The target was a bacterial WYL domain-containing protein, with this sequence: MANHYEIFISAIHGMKQVKITFDSKEKGIIERICIPFDFGQSRRYKDGLDRFHFYDLDSPDGKHNLSILPEQLHGLEIIEIPFEPKDYVNWTPNWIVVRDWGLYS

The starting binder was this nanobody: EVQLVESGGGLVQPGGSLTLSCAASGFTSSIRQAAWYRQAPGKKRELVAFIFSSGLTVFMDSVKGRFTISRDNAKNSVYLQMNSLRAEDTAVYYCAASVRGARGASWGQGTLVTVSS

Predicted starting complex, target first:
């Protein structure tokens, strides 16, 4: 558990893509290549639980937002492929996880 | 407006210890999350330690087991305890924090740590 948080923070700071393995309620255990966005409560879910939030690059249906409870996350691995925040953040962010993303912090 | 002021930097011998402090002022809200970054001459700024709102902490590999991070919400302060210091720890150390009710993160102006014989 702490290892996933450590990897997640490193990926955000390093601006690196990640491969996640998680228990999708609809599809069972699946893998996705993602941009790591944030960790914390979601406005969409009313349960008060913290989730990992990603931009899903592999989305088969074009829905890129992916929010996963820690217990759903079975694997998290940094891919040494960088991303630039400007390509994915098109709003004024209010991140829960602090970061140095320049204009997109 | 939130202001962060780092203190506690200085010259220290290898193997020594130092405590950095980061005090938030200008806002009465508690600190949610905080991090310490450092920047050595000619190098990119790098994350050193991170503390979540929950109190969970994360450290980069080069400082694991030597540094700790803590938060004191009553004093609106964040601390970095640095032990077993090495020459490669020499850098300007920056505090970054988000506070409840404010947008985004605030950054301090930095405090210099020099580890030298």
């Amino acid at each position: 558990m702490a290892n996933h948080y450590e990897i997640f923070i490193s990926a955000i700071h390093g601006m690196k893509q990640v491969k996640i393995t998680f228990d999708s309620k609809e599809k069972g255990i699946i893998e996705r290549i993602c941009i790591p966005f944030d960790f914390g409560q979601s406005r969409r879910y009313k349960d008060g639980l913290d989730r990992f939030h990603f931009y899903d690059l592999d989305s088969p249906d074009g829905k890129h937002n992916l929010s996963i409870l820690p217990e759903q996350l079975h694997g998290l691995e940094i891919i040494e492929i960088p991303f630039e925040p400007k390509d994915y953040v098109n709003w004024t962010p209010n991140w829960i996880v602090v970061r140095d993303w320049g204009l997109y912090s | 407006e939130v202001q962060l002021v780092e203190s506690g930097g200085g010259l220290v011998q290898p193997g020594g210890s130092l405590t950095l402090s980061c005090a938030a002022s200008g806002f009465t809200s508690s600190i949610r999350q905080a991090a310490w970054y450092r920047q050595a001459p000619g190098k990119k700024r790098e994350l050193v330690a991170f503390i979540f709102s929950s109190g969970l902490t994360v450290f980069m590999d080069s400082v694991k087991g030597r540094f700790t991070i803590s938060r004191d919400n009553a004093k609106n302060s964040v601390y970095l305890q640095m032990n077993s210091l090495r020459a490669e720890d020499t850098a300007v150390y920056y505090c970054a924090a988000s506070v409840r009710g404010a947008r985004g993160a605030s950054w301090g102006q930095g405090t210099l740590v020099t580890v030298s014989s």

All the structures and binding effects described here, however plausible, were computed rather than measured.

With F59H+A105V, numbering sequentially along each chain, the binder's predicted hold on the target was essentially unchanged. In the binder's CDR3, Ala105 had rested against target Val98, and valine did the same. In CDR2, Phe59 had only grazed target Glu6, and histidine made no lasting contact. The starting design stayed as the baseline, our best design so far.

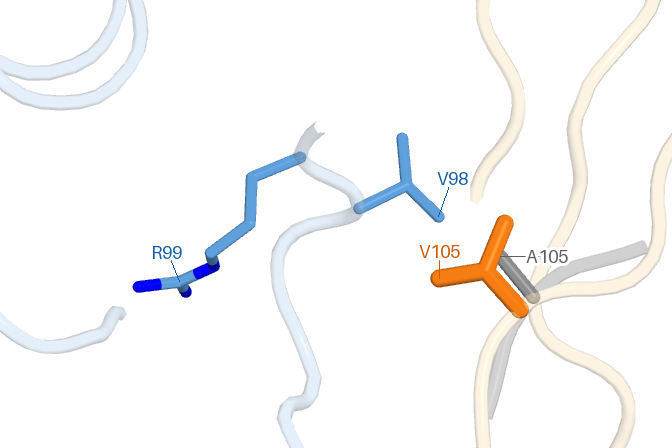
A105V beside target Val98 and Arg99, with the old side chain in gray, the new one in orange and target residues in blue. Here and below, any dashes link polar atoms that lie close in one sampled model; the text counts only contacts that most of the models share.

With Q33G+S54K, the binder was predicted to grip the target better. In CDR1, Gln33 had lain against target Ile96 and Val97 and hydrogen-bonded to the Val97 backbone. Glycine gave up most of that, but binder Arg32, Tyr37 and Ser98 gained hydrogen bonds to the backbone of the same target loop. Removing a side chain may have let the loop settle closer. In CDR2, Lys54 added a salt bridge to target Asp50, while Phe50 lost contact with target Ile9. Either replacement could have been responsible, and both entered the baseline.

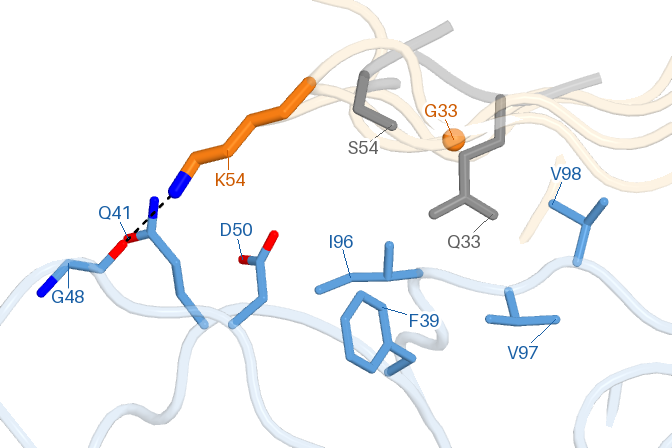
Q33G+S54K with target Phe39, Gln41, Gly48, Asp50 and Ile96 to Val98.

Next came R32L, and the computed verdict was a loss. Binder Arg32 had hydrogen-bonded to both the backbone and the side chain of target Asn94 while leaning on Ile96. Leucine kept the Ile96 contact, but its side chain cannot form hydrogen bonds, which probably accounted for the drop. Binder Ser98 also switched its backbone partner from target Trp95 to Ile96. Arginine stayed.

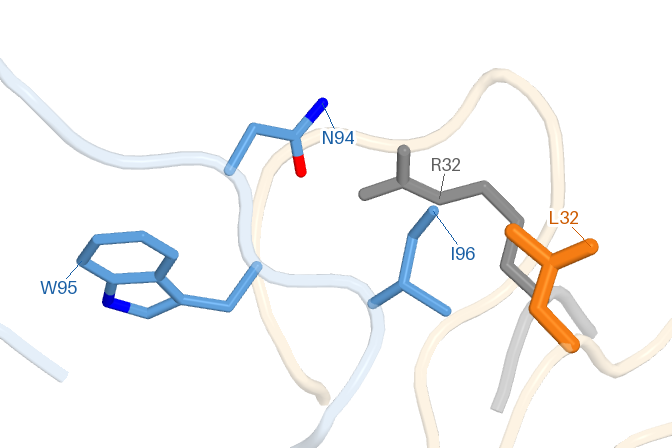
R32L beside target Asn94, Trp95 and Ile96.

The V58Y+G104Y change seemed to hurt predicted binding. In CDR2, Val58 had fitted against Tyr5, Glu6 and Ile9 on a target helix, and tyrosine lost the Tyr5 contact. In CDR3, Gly104 had made a backbone hydrogen bond to target Asn94, whereas Tyr104 merely brushed target Leu103 and Ser105. Binder Arg103 also lost its bond to the backbone of target Thr92. Both sites gave something up, and neither replacement was kept.

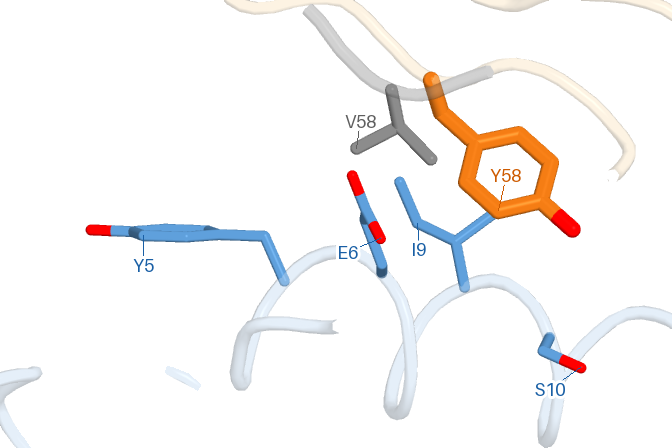
V58Y with target Tyr5, Glu6, Ile9 and Ser10.

Predicted affinity after R32M+L56W stood far below that of the baseline. Like leucine before it, methionine at binder position 32 touched target Ile96 but lost the hydrogen bonds to Asn94. In CDR2, Trp56 kept the contact Leu56 had with target Tyr5 and also reached Phe39. That added contact did not rescue the variant, and the bulky ring may have carried a cost of its own.

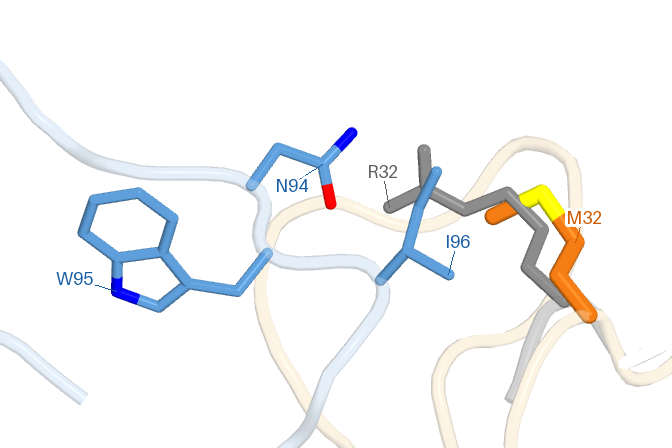
R32M next to target Asn94, Trp95 and Ile96.

With F50L+A97M, the modelled hold on the target tightened. In CDR2, Phe50 had pressed on target Val97 and Val98, while the smaller leucine only skimmed them and Ile9. In CDR3, Met97 touched target Val98 as lightly as alanine had. Binder Tyr37, in the framework, now settled against that valine, although Arg103 lost its bond to target Thr92. Perhaps removing the ring gave the target loop room, but the contacts offered no clear explanation. Both replacements were carried forward.

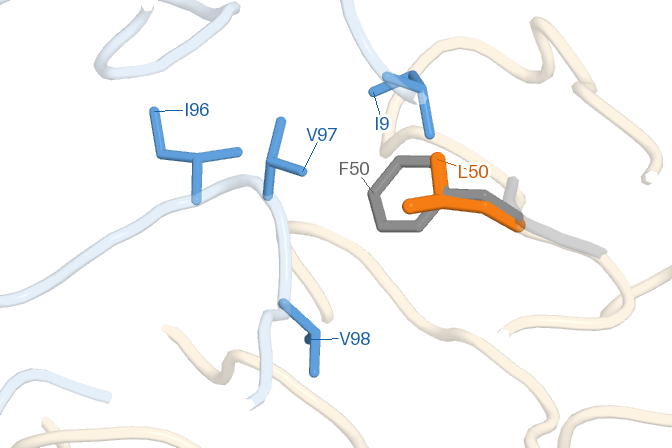
F50L among target Ile9, Ile96, Val97 and Val98.

With R32L+S98P, the binder was expected to grip far worse. It could not be placed reliably on the target, so we had only the old contacts to reason from. Binder Arg32 had bonded to target Asn94 and Trp95, and binder Ser98 to the Trp95 backbone. Neither new side chain could supply those bonds, and proline might also have distorted CDR3.

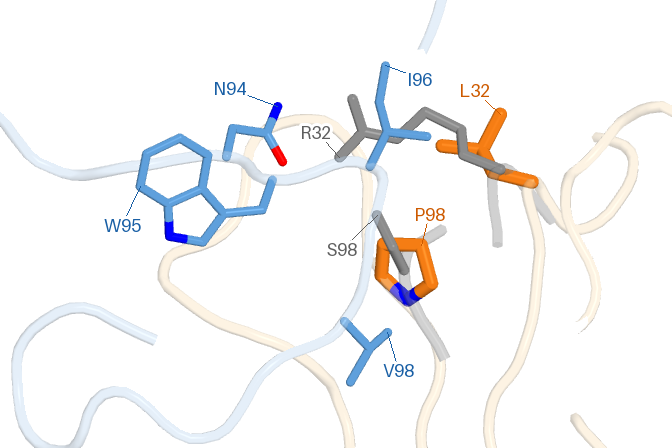
R32L+S98P with target Asn94, Trp95, Ile96 and Val98.

For L50M+A96L, the predicted verdict was a loss. Binder Met50 turned light touches into full contact with target Ile9, Val97 and Val98, and Leu96 in CDR3 did likewise with Val98. Yet in the binder's framework, Tyr37 no longer rested on target Val98, and Arg45 lost a salt bridge to target Asp100. Filling space in one spot apparently disturbed the fit next door.

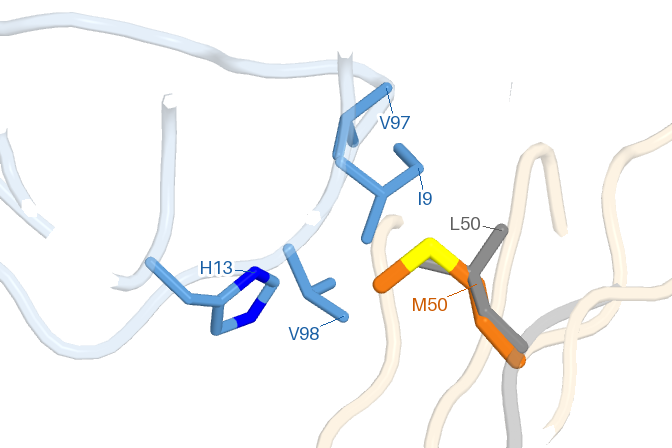
L50M with target Ile9, His13, Val97 and Val98.

The G33N change seemed to hurt badly in the prediction. Locally, binder Asn33 looked attractive, since it bonded to the backbone of target Ile96 and Val98 and lay against Val97. But binder Tyr37, Lys54 and Ser98 lost their packing against target Val98, Asp50 and Ile96, respectively. As a lone replacement, it made a good case that the space left by glycine was worth more than the bonds a side chain could add.

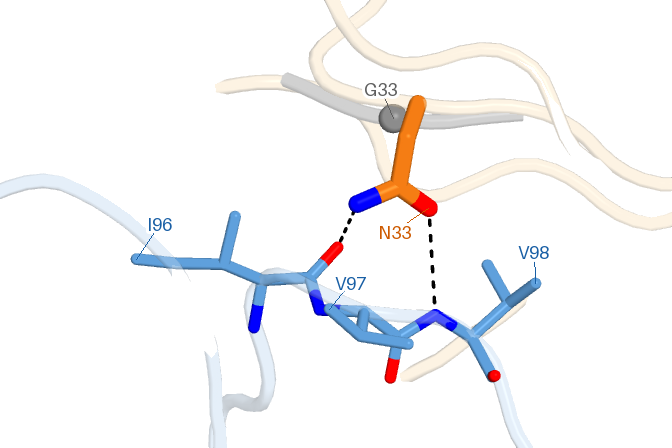
G33N beside target Ile96, Val97 and Val98.

Computed affinity after K54Y fell below that of the baseline. Binder Lys54 had formed a salt bridge with target Asp50 and a hydrogen bond to the backbone of Gly48. Tyrosine still lay against Asp50 and found a hydrogen bond to target Gln41, but gave up both earlier polar links. A large, rigid ring may have been a poor match for this polar patch.

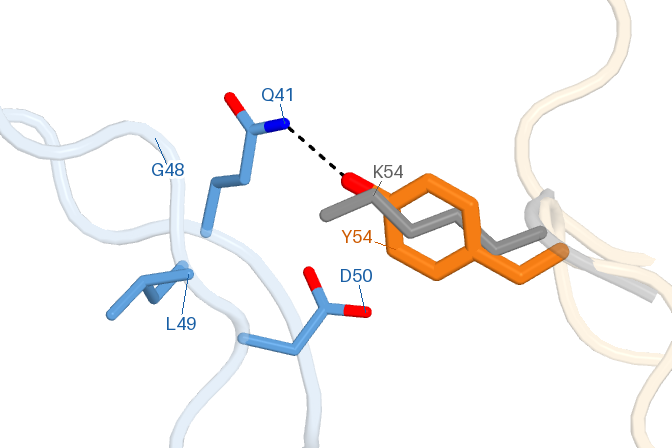
K54Y with target Gln41, Gly48, Leu49 and Asp50.

With G33R+V58Y, the predicted hold loosened sharply, and no trustworthy arrangement of the complex emerged. Binder Gly33 had sat just within reach of target Ile96 and Val98, where a long, charged arginine would probably struggle to fit. Tyrosine again displaced the binder valine that lay along the target helix, so the blame could not be assigned to position 33 alone.

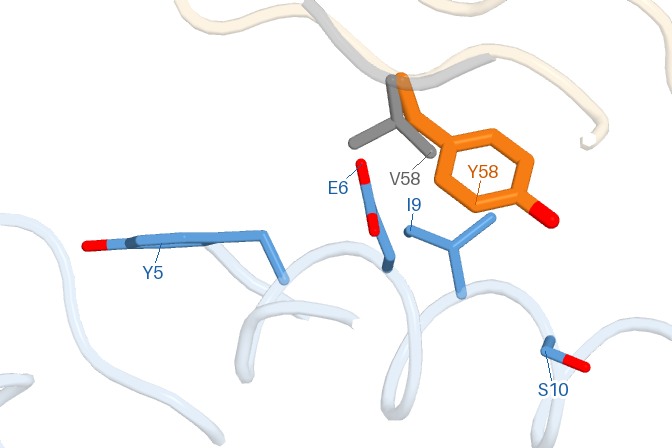
V58Y, with the variant laid onto the earlier design's pose, near target Tyr5, Glu6, Ile9 and Ser10.

With K54S, the binder gripped better in the prediction. Restoring the original serine removed the salt bridge to target Asp50 and the bond to Gly48, leaving only a faint touch on Asp50. Meanwhile, binder Phe52 gained contact with target Tyr5. Exposed salt bridges often earn little, because water competes for both charges, and a small residue may have let CDR2 sit better than lysine or tyrosine did. This also hinted that Q33G had driven the earlier paired gain. Ser54 went into the baseline.

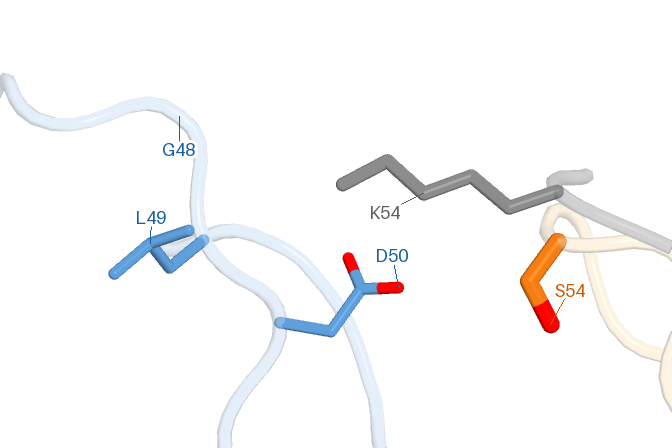
K54S near target Gly48, Leu49 and Asp50.

Then came A34V+A96V, and the computed verdict was a heavy loss. Both binder alanines had lightly touched target Val98. The valine at position 96 now pressed against it, while the one at position 34, in CDR1, had no stable contact. Further away, binder Leu50 and Phe52 lost target Ile9, Phe52 also lost Tyr5, and binder Asp61 came near the like charge of target Glu6. The added bulk may have shifted CDR2 along the helix, despite new contacts with target Ile96 and Phe39.

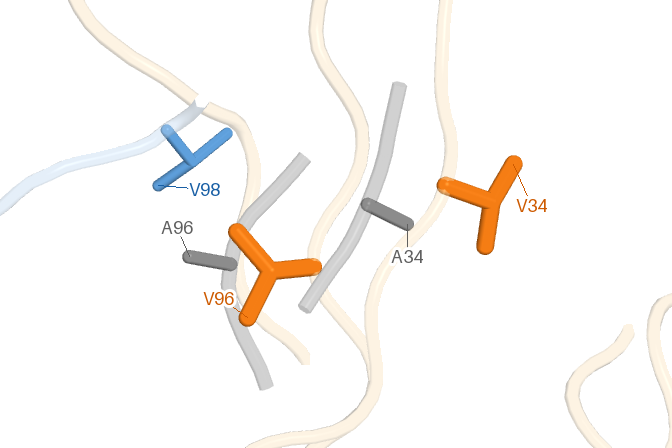
A34V+A96V around target Val98.

The R32F+A96I change seemed to do great harm to modelled binding. Binder Phe32 kept contact with target Ile96 but could not reproduce arginine's hydrogen bonds to Asn94 and Trp95. The isoleucine at binder position 96 leaned on target Val98, while binder Ser98 stopped packing against target Ile96. Lost polar bonds and crowding were both plausible causes, and this variant could not separate them.

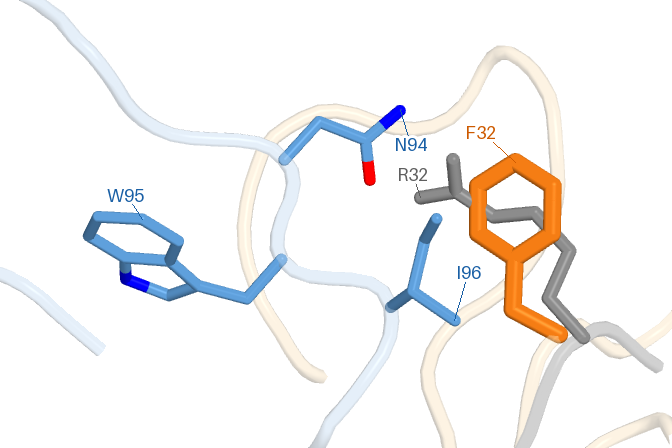
R32F with target Asn94, Trp95 and Ile96.

Expected affinity after A102L stood far below that of the baseline. At this CDR3 position, alanine and leucine alike made only glancing contact with target Asn94. Binder Arg103 gained contact with that asparagine, and binder Ser98 again lost its packing against target Ile96. These small shifts did not really explain so large a drop.

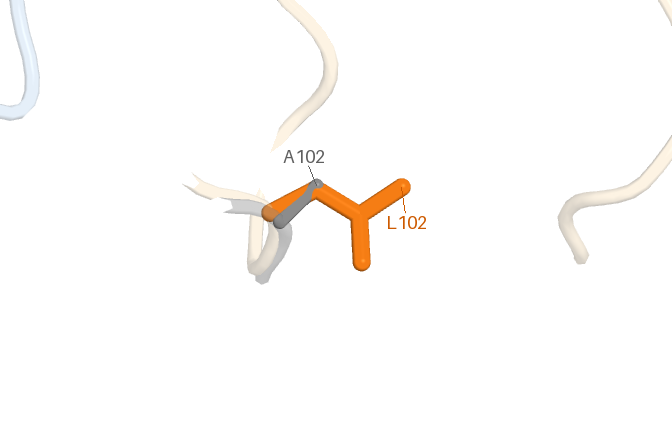
A102L on the binder, with no target residue close enough to be drawn.

With G33F+F52W, the computed hold loosened greatly, and the binder's position on the target became uncertain. In the baseline, binder Phe52 had nestled among target Tyr5, Ile9, Phe39 and Val97, a hydrophobic cluster well suited to its ring. Tryptophan may have been too large for that site, and phenylalanine at binder position 33 may have blocked the approach of the target loop.

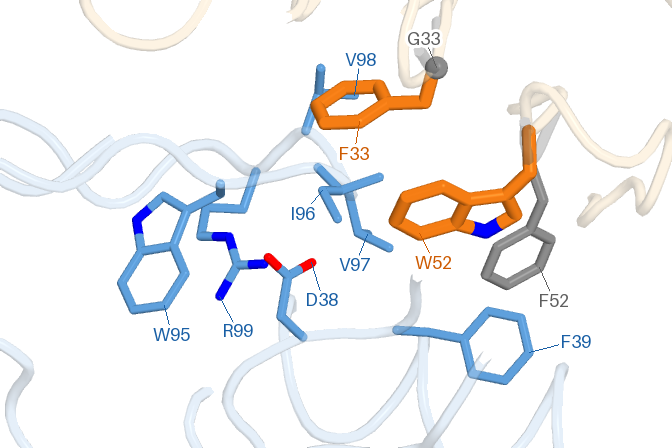
G33F+F52W, with the variant laid onto the earlier design's pose, near target Asp38, Phe39 and Trp95 to Arg99.

With S98Y, the binder was predicted to grip far worse. Binder Ser98 had hydrogen-bonded to the backbone of target Trp95 and rested on Ile96. Tyrosine spread across target Trp95 through Val98 and reached Ser105, but the hydrogen bond vanished. Binder Arg32 also came off target Ile96, and Phe52 off target Tyr5. A hydroxyl at the end of a long ring apparently could not substitute for one held close to the backbone.

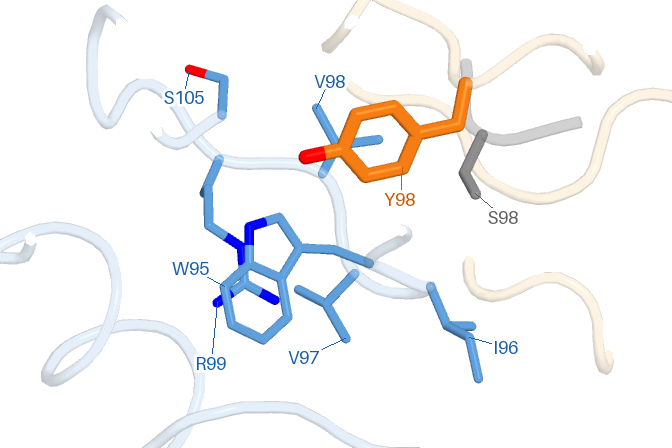
S98Y with target Trp95 to Arg99 and Ser105.

For S98F, the predicted verdict was a large loss. The binder adopted a different pose, in which its Phe98 lay against target Val98 and Arg99, and serine's links to target Trp95 and Ile96 were gone. Together with the tyrosine result, this suggested that the original arrangement had little room for a ring here. Serine stayed.

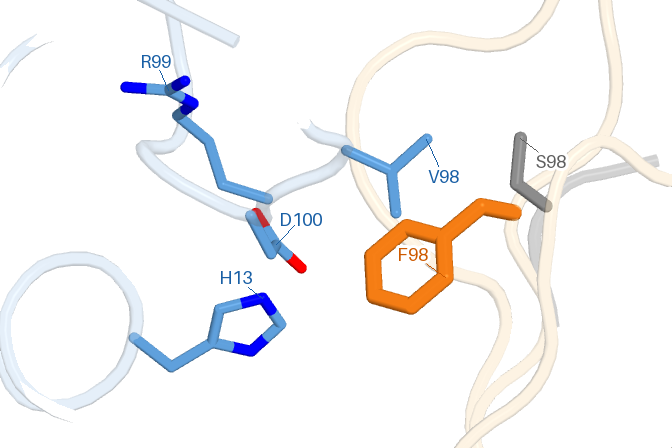
S98F, with the old binder laid onto the new pose, near target His13, Val98, Arg99 and Asp100.

The best design overall was therefore the baseline reached with K54S. It differed from the start by Q33G+F50L+A97M, was predicted to bind far better, and had a confidently modelled interface. This was its sequence: EVQLVESGGGLVQPGGSLTLSCAASGFTSSIRGAAWYRQAPGKKRELVALIFSSGLTVFMDSVKGRFTISRDNAKNSVYLQMNSLRAEDTAVYYCAMSVRGARGASWGQGTLVTVSS

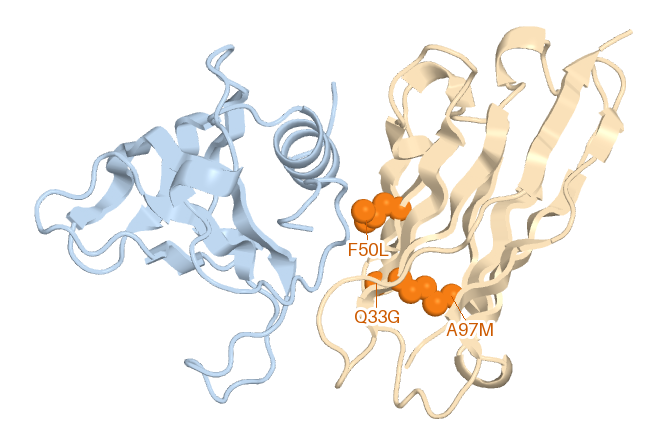
The whole final complex, with the target in pale blue, the binder in pale orange and the side chains that differ from the start as orange spheres.

So what did this target want from a binder? Along the target loop from Asn94 to Arg99, the predictions favored hydrogen bonds to the backbone, supplied by binder Arg32, Ser98 and Tyr37. They also favored leaving that loop room, with glycine at binder position 33 and probably alanine at 34 and 96, although those two were only varied in pairs. Leucine at binder position 50 was favored in combination with Met97, and serine at 54 and alanine at 102 each beat the larger residues tried.

Around the target helix, the favored design offered hydrophobic side chains of moderate size. Binder Phe52, Leu50, Leu56 and Val58 covered the patch at target Tyr5 and Ile9, while binder Tyr37 and Leu47 met target His13. Binder Lys64 and Arg45 paired with target Glu6 and Asp100, though these framework residues were never varied.

The predictions argued against hydrophobic replacements for binder Arg32, aromatic rings in place of Ser98, and adding a side chain at position 33. Above all, they disfavored bulk that gained contacts locally at the expense of the fit elsewhere.